Mutating a minibinder against NirD

The target is the nitrite reductase small subunit NirD from Actinomycetes.

Target sequence: MSAVTATRTWVRICAIGDLEVERGRAALHGDVQVALFLLRDGTVHAVSNRDPYSSAQVISRGIVGTKGDAPTVASPMYKQVFDLRTGSCLEAHGKDPRPLQVWPVARRGDDIYLRWEE

Starting sequence of the 78-residue minibinder: MKNKKNKPHLLSEKEYTELLIQGMGEDIELFIEFWEEKGYEINEDDEYYGSKEDYNIFMVKQYFKYAKEFEEWLKEQQ

In silico complex, binder last:
Amino acid sequence: MSAVTATRTWVRICAIGDLEVERGRAALHGDVQVALFLLRDGTVHAVSNRDPYSSAQVISRGIVGTKGDAPTVASPMYKQVFDLRTGSCLEAHGKDPRPLQVWPVARRGDDIYLRWEE
Amino acid sequence: MKNKKNKPHLLSEKEYTELLIQGMGEDIELFIEFWEEKGYEINEDDEYYGSKEDYNIFMVKQYFKYAKEFEEWLKEQQ
Repeated sequence: MSAVTATRTWVRICAIGDLEVERGRAALHGDVQVALFLLRDGTVHAVSNRDPYSSAQVISRGIVGTKGDAPTVASPMYKQVFDLRTGSCLEAHGKDPRPLQVWPVARRGDDIYLRWEE
Repeated sequence: MKNKKNKPHLLSEKEYTELLIQGMGEDIELFIEFWEEKGYEINEDDEYYGSKEDYNIFMVKQYFKYAKEFEEWLKEQQ
């Protein structure tokens, strides 16, 4: 039996030149806001813009940092810290950890694509 | 609004601010109540020009500036 065709596609979201190093930008696709982060090593990360503790769409306004060897973002709301590679909550400030959704990212030339589930 | 399926795009500051306020729903109303109760002074750098759009941008800036205090204030209302 052939596998059910995956509903995942590559969706162009922006040019890499639209992003600033260590400054998050929000993008919109359908009803979903994605926070995009360009890091100093040239990698681009895509996580949900929704803060799972406040429900506000604010992760793109968070502060980029590191914890161990993880690149991170701290939410501007309650300062929980998330791993940009995995979405895991690394510092929950006394609450149960709640992760961010992440999307795989690819670069083709100057174009940035997200691996989108439909 | 012609094409319902919008192409993916980066949000401008204006678009993002509008969507953030819309998504906050009642929380923005509570934040305004909190902010007015505290009576914080407006810095010269926080000027706005009186349009609804400028006020929304100003309030979003205040929301990020005082988010921790707002959370604590909400706990006191319980």

All structures and all effects on binding described here are computed predictions, not measurements.

Round 1 makes three mutations in the binder, P8S+L10M+L20K. In its N-terminal loop, Pro8 rests against target Val11, Ile13 and His29, and Leu10 against target Cys14, Asp18, Arg25 and Ala27. Leu20, in its first helix, touches target Val58. Computed binding goes down, and the starting design remains the reference, meaning the best design so far and the one that is mutated next. The variant cannot be placed reliably on the target, so its contacts are unknown. A charge beside the nonpolar Val58 is one plausible cost, but this round does not separate the three mutations.

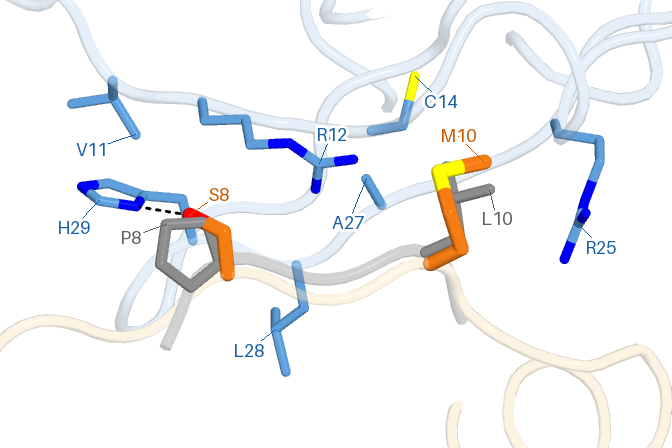
L10M and P8S near target Val11, Cys14, Arg25, Ala27 and His29, with old side chains in gray, new ones in orange and target residues in blue. Only one of the repeated predictions is pictured each time, with dashes for its possible hydrogen bonds; the text counts only contacts that most of the models share.

Round 2 takes P8S alone, replacing the proline that lies against target Val11, Ile13 and His29. The mutation is predicted to be tolerated, with no gain, and is not kept. Ser8 still touches Ile13, loses Val11 and forms a hydrogen bond to His29, which may make up for the lost packing. This suggests that the drop in round 1 involves L10M, L20K or the combination.

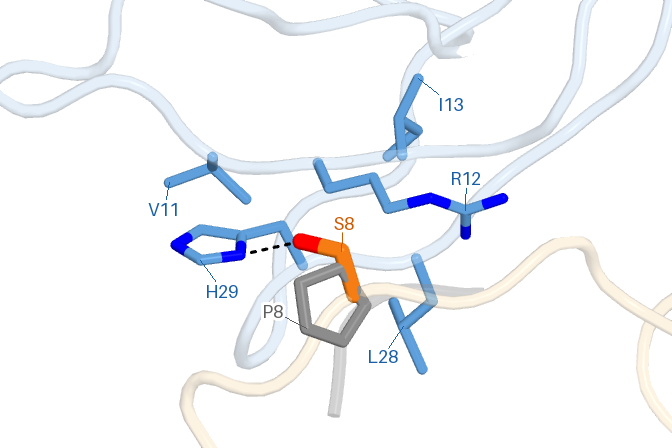
P8S with target Val11, Ile13 and His29.

Round 3 tries L10K at the loop leucine that sits among target Cys14, Asp18, Arg25 and Ala27. Predicted binding is much weaker, and Leu10 stays. No dependable binding geometry emerges for the variant. Although lysine could in principle pair with Asp18, it would also bring a positive charge close to Arg25, and the site probably needs the branched, nonpolar shape of leucine.

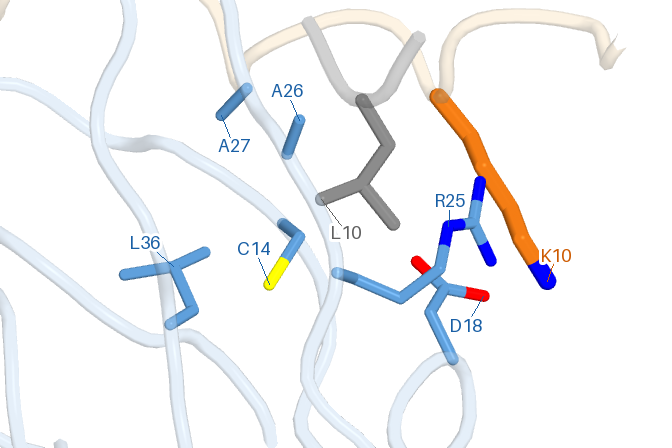
L10K, overlaid on the reference pose, with target Cys14, Asp18, Arg25 and Ala27.

Round 4 makes E29D in the binder's first helix, where Glu29 has no lasting contact with the target. Computed binding is essentially unchanged, and so the reference stands. Asp29 does not engage the target either. Elsewhere, binder Ala67 loses its contact with target Met77, at no evident cost.

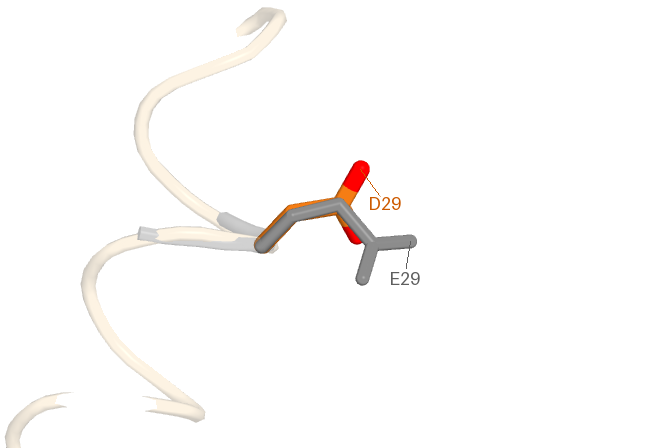
E29D, with the earlier binder overlaid on the new pose and no target residue near enough to draw.

Round 5 puts a larger nonpolar residue, through P8L, in place of the proline next to target Val11, Ile13 and His29. The modelled interaction stays about as strong, and Pro8 is retained. Leu8 keeps those partners, reaches target Leu114 and adds a backbone hydrogen bond to His29. Extra contacts at this spot apparently contribute little.

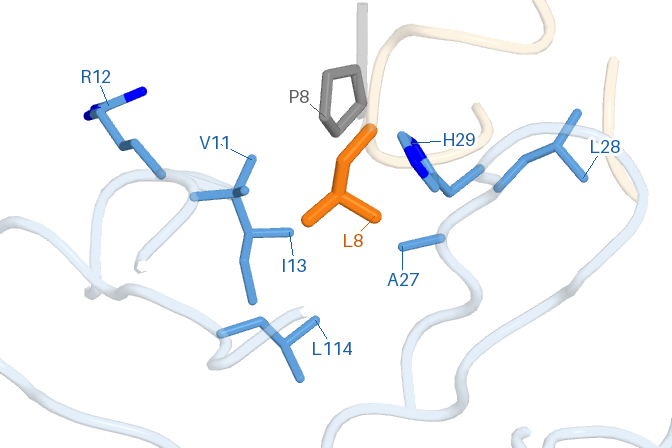
P8L with target Val11, Ile13, His29 and Leu114.

Round 6 makes L20F in the first helix, where the leucine leans on target Val58. The modelled interface improves, and the L20F design becomes the reference. Phe20 has the same partner, while the contact between binder Ala67 and target Met77 drops out. The likely reason for the gain is that the broad aromatic ring covers the hydrophobic valine more fully than leucine does.

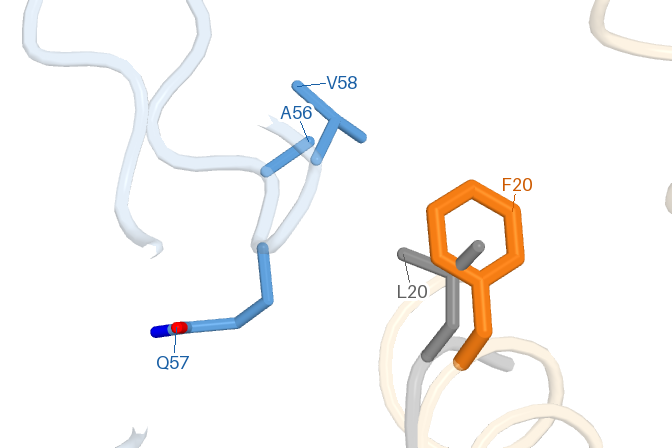
L20F with target Ala56, Gln57 and Val58.

Round 7 turns to the binder's second helix with F64D. Phe64 lies across target Val58, Arg61 and Pro76. The mutation is predicted to be damaging and is discarded. Asp64 forms a salt bridge with Arg61 but no longer reaches Val58 or Pro76. The new charge pair seems to be a poor exchange for covering those nonpolar side chains.

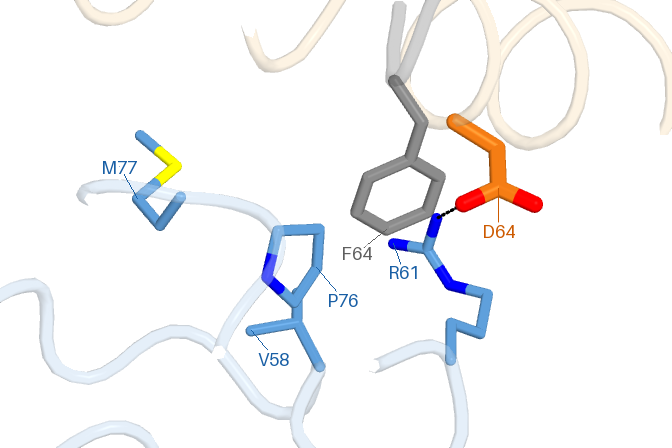
F64D with target Val58, Arg61, Pro76 and Met77.

Round 8 tries F64L on the same ring, against target Val58, Arg61 and Pro76. Computed binding goes up, and the reference now carries L20F+F64L. Leu64 keeps all of these partners. In addition, binder Glu13 forms a salt bridge with target Arg61, and binder Ala67 and Glu71 settle against target Met77 and Tyr78, respectively. A smaller side chain that is still hydrophobic may let the helices seat better while keeping the patch covered, which aspartate does not.

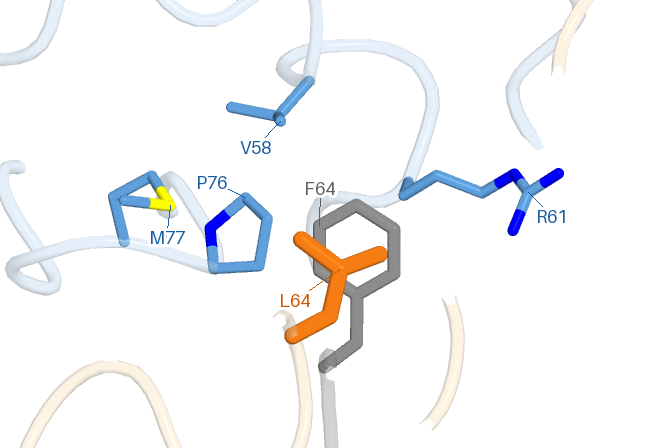
F64L with target Val58, Arg61, Pro76 and Met77.

Round 9 shortens an acidic side chain in the second helix with E71D. Glu71 touches target Tyr78 and forms a salt bridge with target Lys95. Predicted binding holds level, and the reference keeps its glutamate. Asp71 stays against Tyr78 but loses the salt bridge, and binder Tyr16 loses contact with target Ala26. The pairing with Lys95 thus appears dispensable, as salt bridges exposed to water often are.

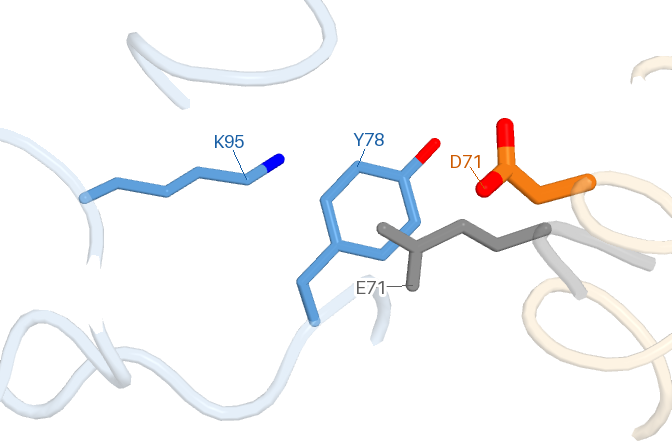
E71D with target Tyr78 and Lys95.

Round 10 combines L10F+L11E+E71D. Binder Leu10 contacts target Cys14, Asp18 and Arg25. Its neighbour Leu11 makes backbone hydrogen bonds to target Arg25 and Ala26 and nestles against Ala26, Ala27, Leu28 and Gln33, while binder Glu71 meets target Tyr78 and Lys95. The modelled interface deteriorates sharply, and none of the mutations is carried forward. The prediction offers no trustworthy placement from which to read new contacts. Since E71D alone is tolerated, suspicion falls on the loop: phenylalanine may be too bulky at position 10, glutamate may be too polar at position 11, or both.

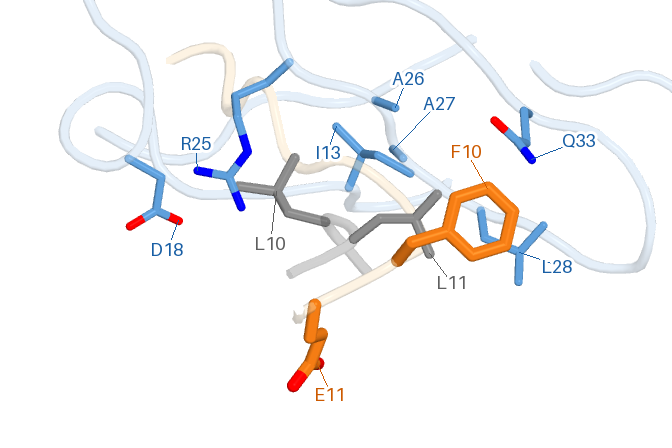
L10F and L11E, overlaid on the reference pose, with target Asp18, Arg25, Ala26, Ala27, Leu28 and Gln33.

Round 11 makes L19A in the first helix, where Leu19 only grazes target Leu28 and Gln33. The modelled interaction gets weaker, so the leucine stays. Ala19 retains just a faint contact with Gln33. So small a change in contacts does not readily explain the result; the leucine may also help to support the binder's own structure near the interface.

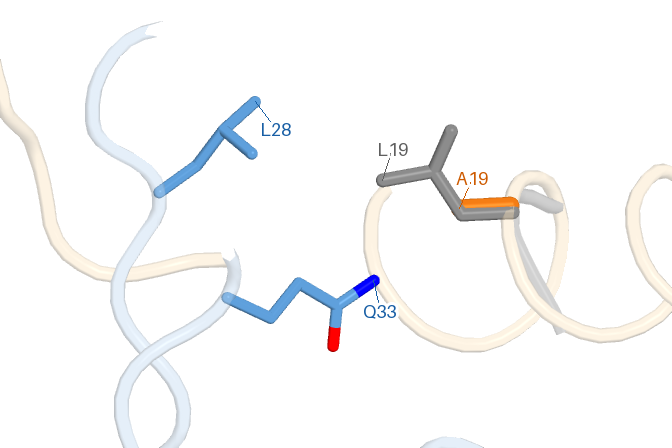
L19A with target Leu28 and Gln33.

Round 12 uses A67L to enlarge the second-helix alanine that touches target Met77. Computed binding goes down, and the mutation is dropped. Leu67 still contacts Met77, but the salt bridge from binder Glu13 to target Arg61 is lost. Leucine may be too long for this space and shift the binder enough to disturb a contact elsewhere.

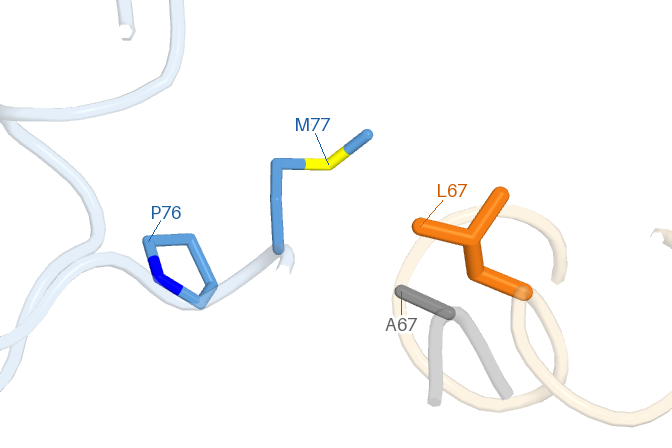
A67L with target Pro76 and Met77.

Round 13 tests P8E. In the current reference, Pro8 touches target Val11 and His29. Predicted binding is weaker, and the proline remains. Glu8 makes no persistent contact with the target. Serine and leucine, both tolerated in the starting design, stay in touch with this surface, whereas a charged carboxylate probably prefers to remain in water.

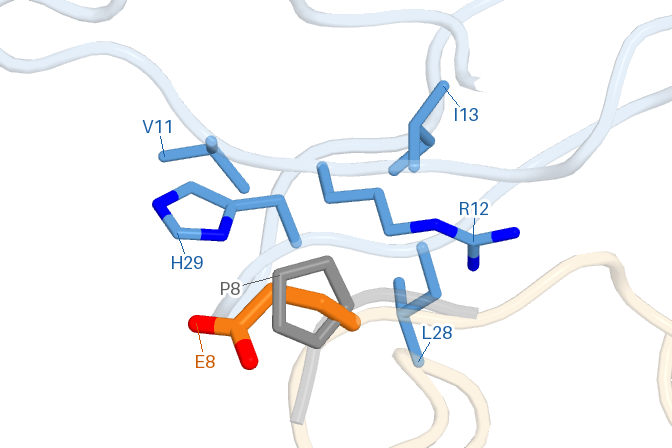
P8E with target Val11, Ile13 and His29.

Round 14 reverses a charge in the second helix with K68E, at a lysine that has no stable partner on the target. The mutation is predicted to be tolerated but brings no advantage, and the reference is unchanged. Glu68 brushes target Met77 and Tyr78, and binder Glu71 gains a hydrogen bond to Tyr78. These additions are presumably too marginal to matter.

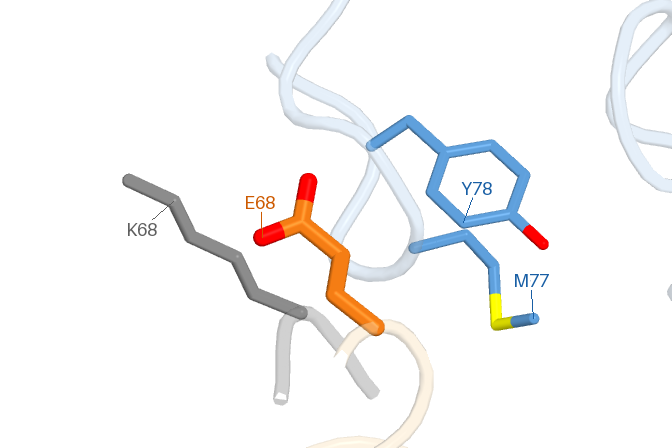
K68E with target Met77 and Tyr78.

Round 15 makes L11F. Leu11 hydrogen-bonds through its backbone to target Arg25 and Ala26 and fits against Ala26, Ala27, Leu28 and Gln33. The modelled interface deteriorates, and Leu11 is kept. Phe11 preserves the hydrogen bonds but loses Ala27. Nearby, binder His9 no longer packs against target Leu28, nor binder Leu10 against target Cys14. A new salt bridge from binder Glu13 to target Arg23 and a hydrogen bond from binder Glu71 to target Tyr78 do not compensate. The ring probably keeps the loop from lying snugly along the target strand.

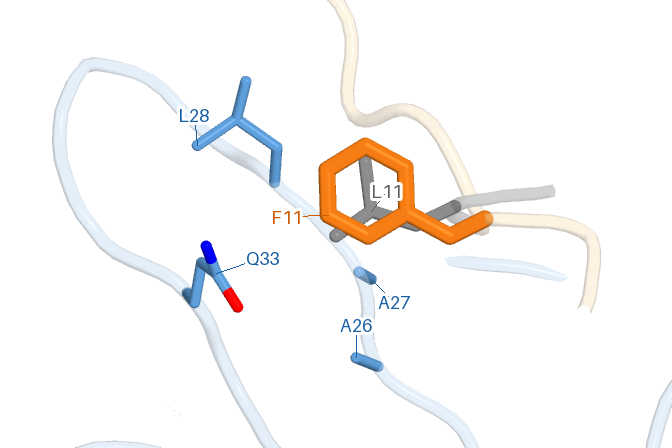
L11F with target Ala26, Ala27, Leu28 and Gln33.

Round 16 tries K7S in the N-terminal loop, where Lys7 has only a glancing contact with target Leu28. Computed binding stays about the same, and the mutation is not adopted. Ser7 touches Leu28 just as lightly, suggesting that neither the length nor the charge of the lysine is needed at the interface.

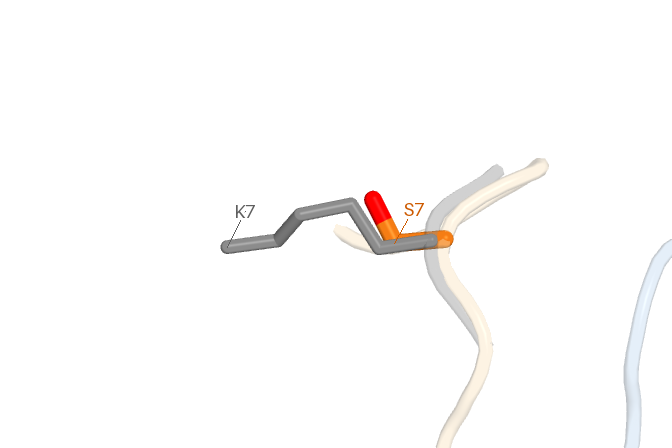
K7S, with no target residue close enough to be shown.

Round 17 makes G50E at a loop glycine of the binder that does not engage the target. The modelled interaction is neither stronger nor weaker, and the reference stands. Glu50 likewise finds no steady partner on the target, which probably explains why the added charge has so little effect.

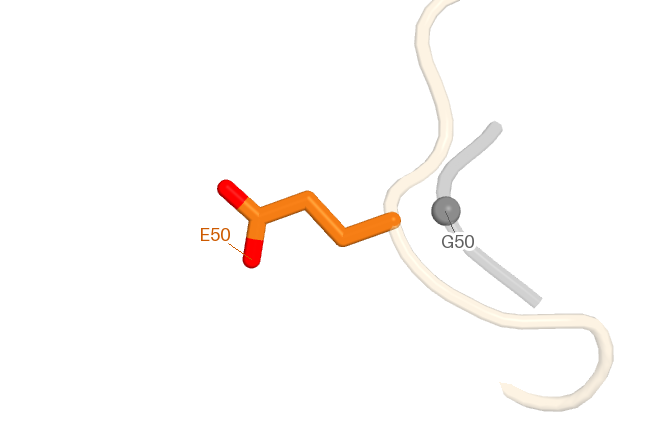
G50E, with no target residue within drawing range.

Round 18 combines G23E+M24E+A67V. Gly23 and Met24, in the binder's first helix, have no consistent target contact, and its Ala67 touches target Met77. The combination is predicted to be advantageous, and all three mutations join the reference. Glu23 still has no steady contact, Glu24 just reaches target Ser55 and Ala56, and Val67 rests on Met77. Binder Glu71 gains a hydrogen bond to target Tyr78, while binder Tyr16 loses target Ala26. Valine may fill the space beside Met77 without the reach of leucine, and replacing a glycine may steady the first helix. No mutation here is tested alone, so none can be given the credit.

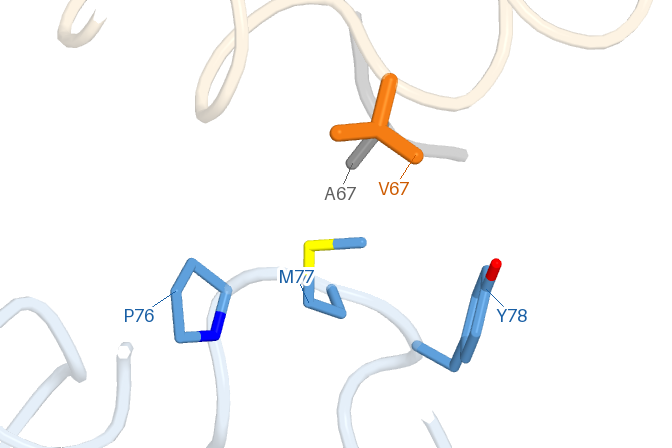
A67V with target Pro76, Met77 and Tyr78.

Round 19 applies E71D to this new reference, in which Glu71 both lies against target Tyr78 and hydrogen-bonds to it. Predicted binding is about equal, and Glu71 is retained. Asp71 keeps the hydrogen bond but gives up the packing. As in round 9, the length of this acidic side chain seems unimportant.

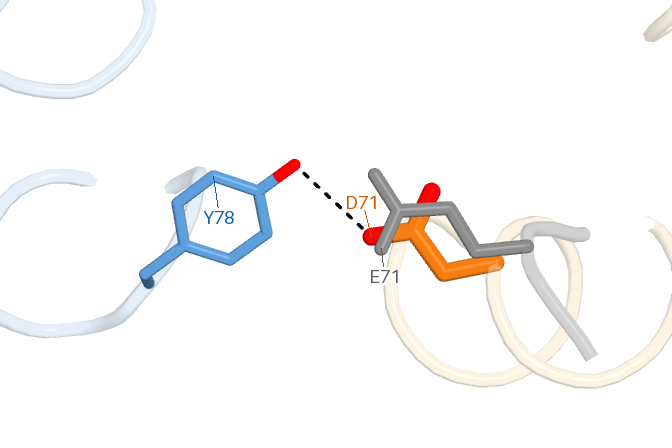
E71D with target Tyr78.

The best design overall is the one from round 18, which carries L20F+G23E+M24E+F64L+A67V. Its predicted binding is much stronger than that of the starting design, and its interface is modelled with confidence.

Final sequence: MKNKKNKPHLLSEKEYTELFIQEEGEDIELFIEFWEEKGYEINEDDEYYGSKEDYNIFMVKQYLKYVKEFEEWLKEQQ

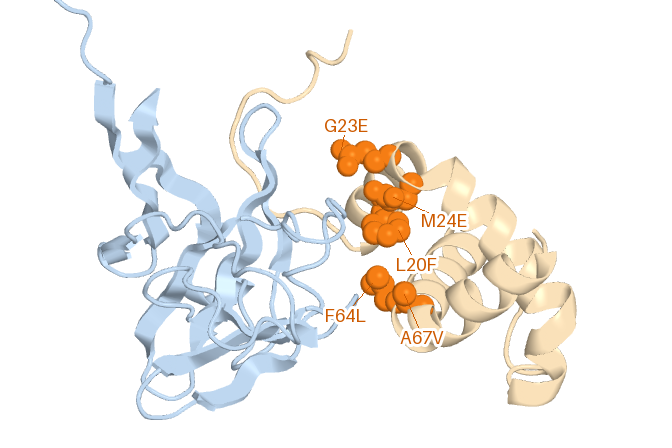
The whole final complex, with the target in pale blue, the binder in pale orange and the side chains that differ from the start as orange spheres.

The predictions favor a binder that lays its loop residues 9 to 11 along the NirD strand from Arg25 to Leu28. Binder His9 and Leu11 supply backbone hydrogen bonds, and leucines at positions 10 and 11 supply close packing. Both leucines are best left in place: lysine at 10 is predicted to be very damaging, phenylalanine at 11 is predicted to be damaging, and computed binding falls for both combinations that alter these positions. Position 8 is more permissive, accepting proline, serine or leucine, though glutamate is disfavored.

The binder's helices cover a second patch, formed by target Val58, Arg61, Pro76 and Met77, while binder Tyr16 hydrogen-bonds to the backbone of target Gln57 and rests on Arg61. Here the predictions favor hydrophobic side chains of matched size: phenylalanine over leucine at 20, leucine over phenylalanine at 64, and a small residue at 67, either alanine or the valine that arrives together with Glu23 and Glu24. They argue against leucine at 67, against trimming binder Leu19 to alanine, and against trading nonpolar packing at 64 for a salt bridge. Either glutamate or aspartate serves at 71 beside target Tyr78, and the mutations tried at binder positions 7, 29, 50 and 68 leave computed binding about where it is.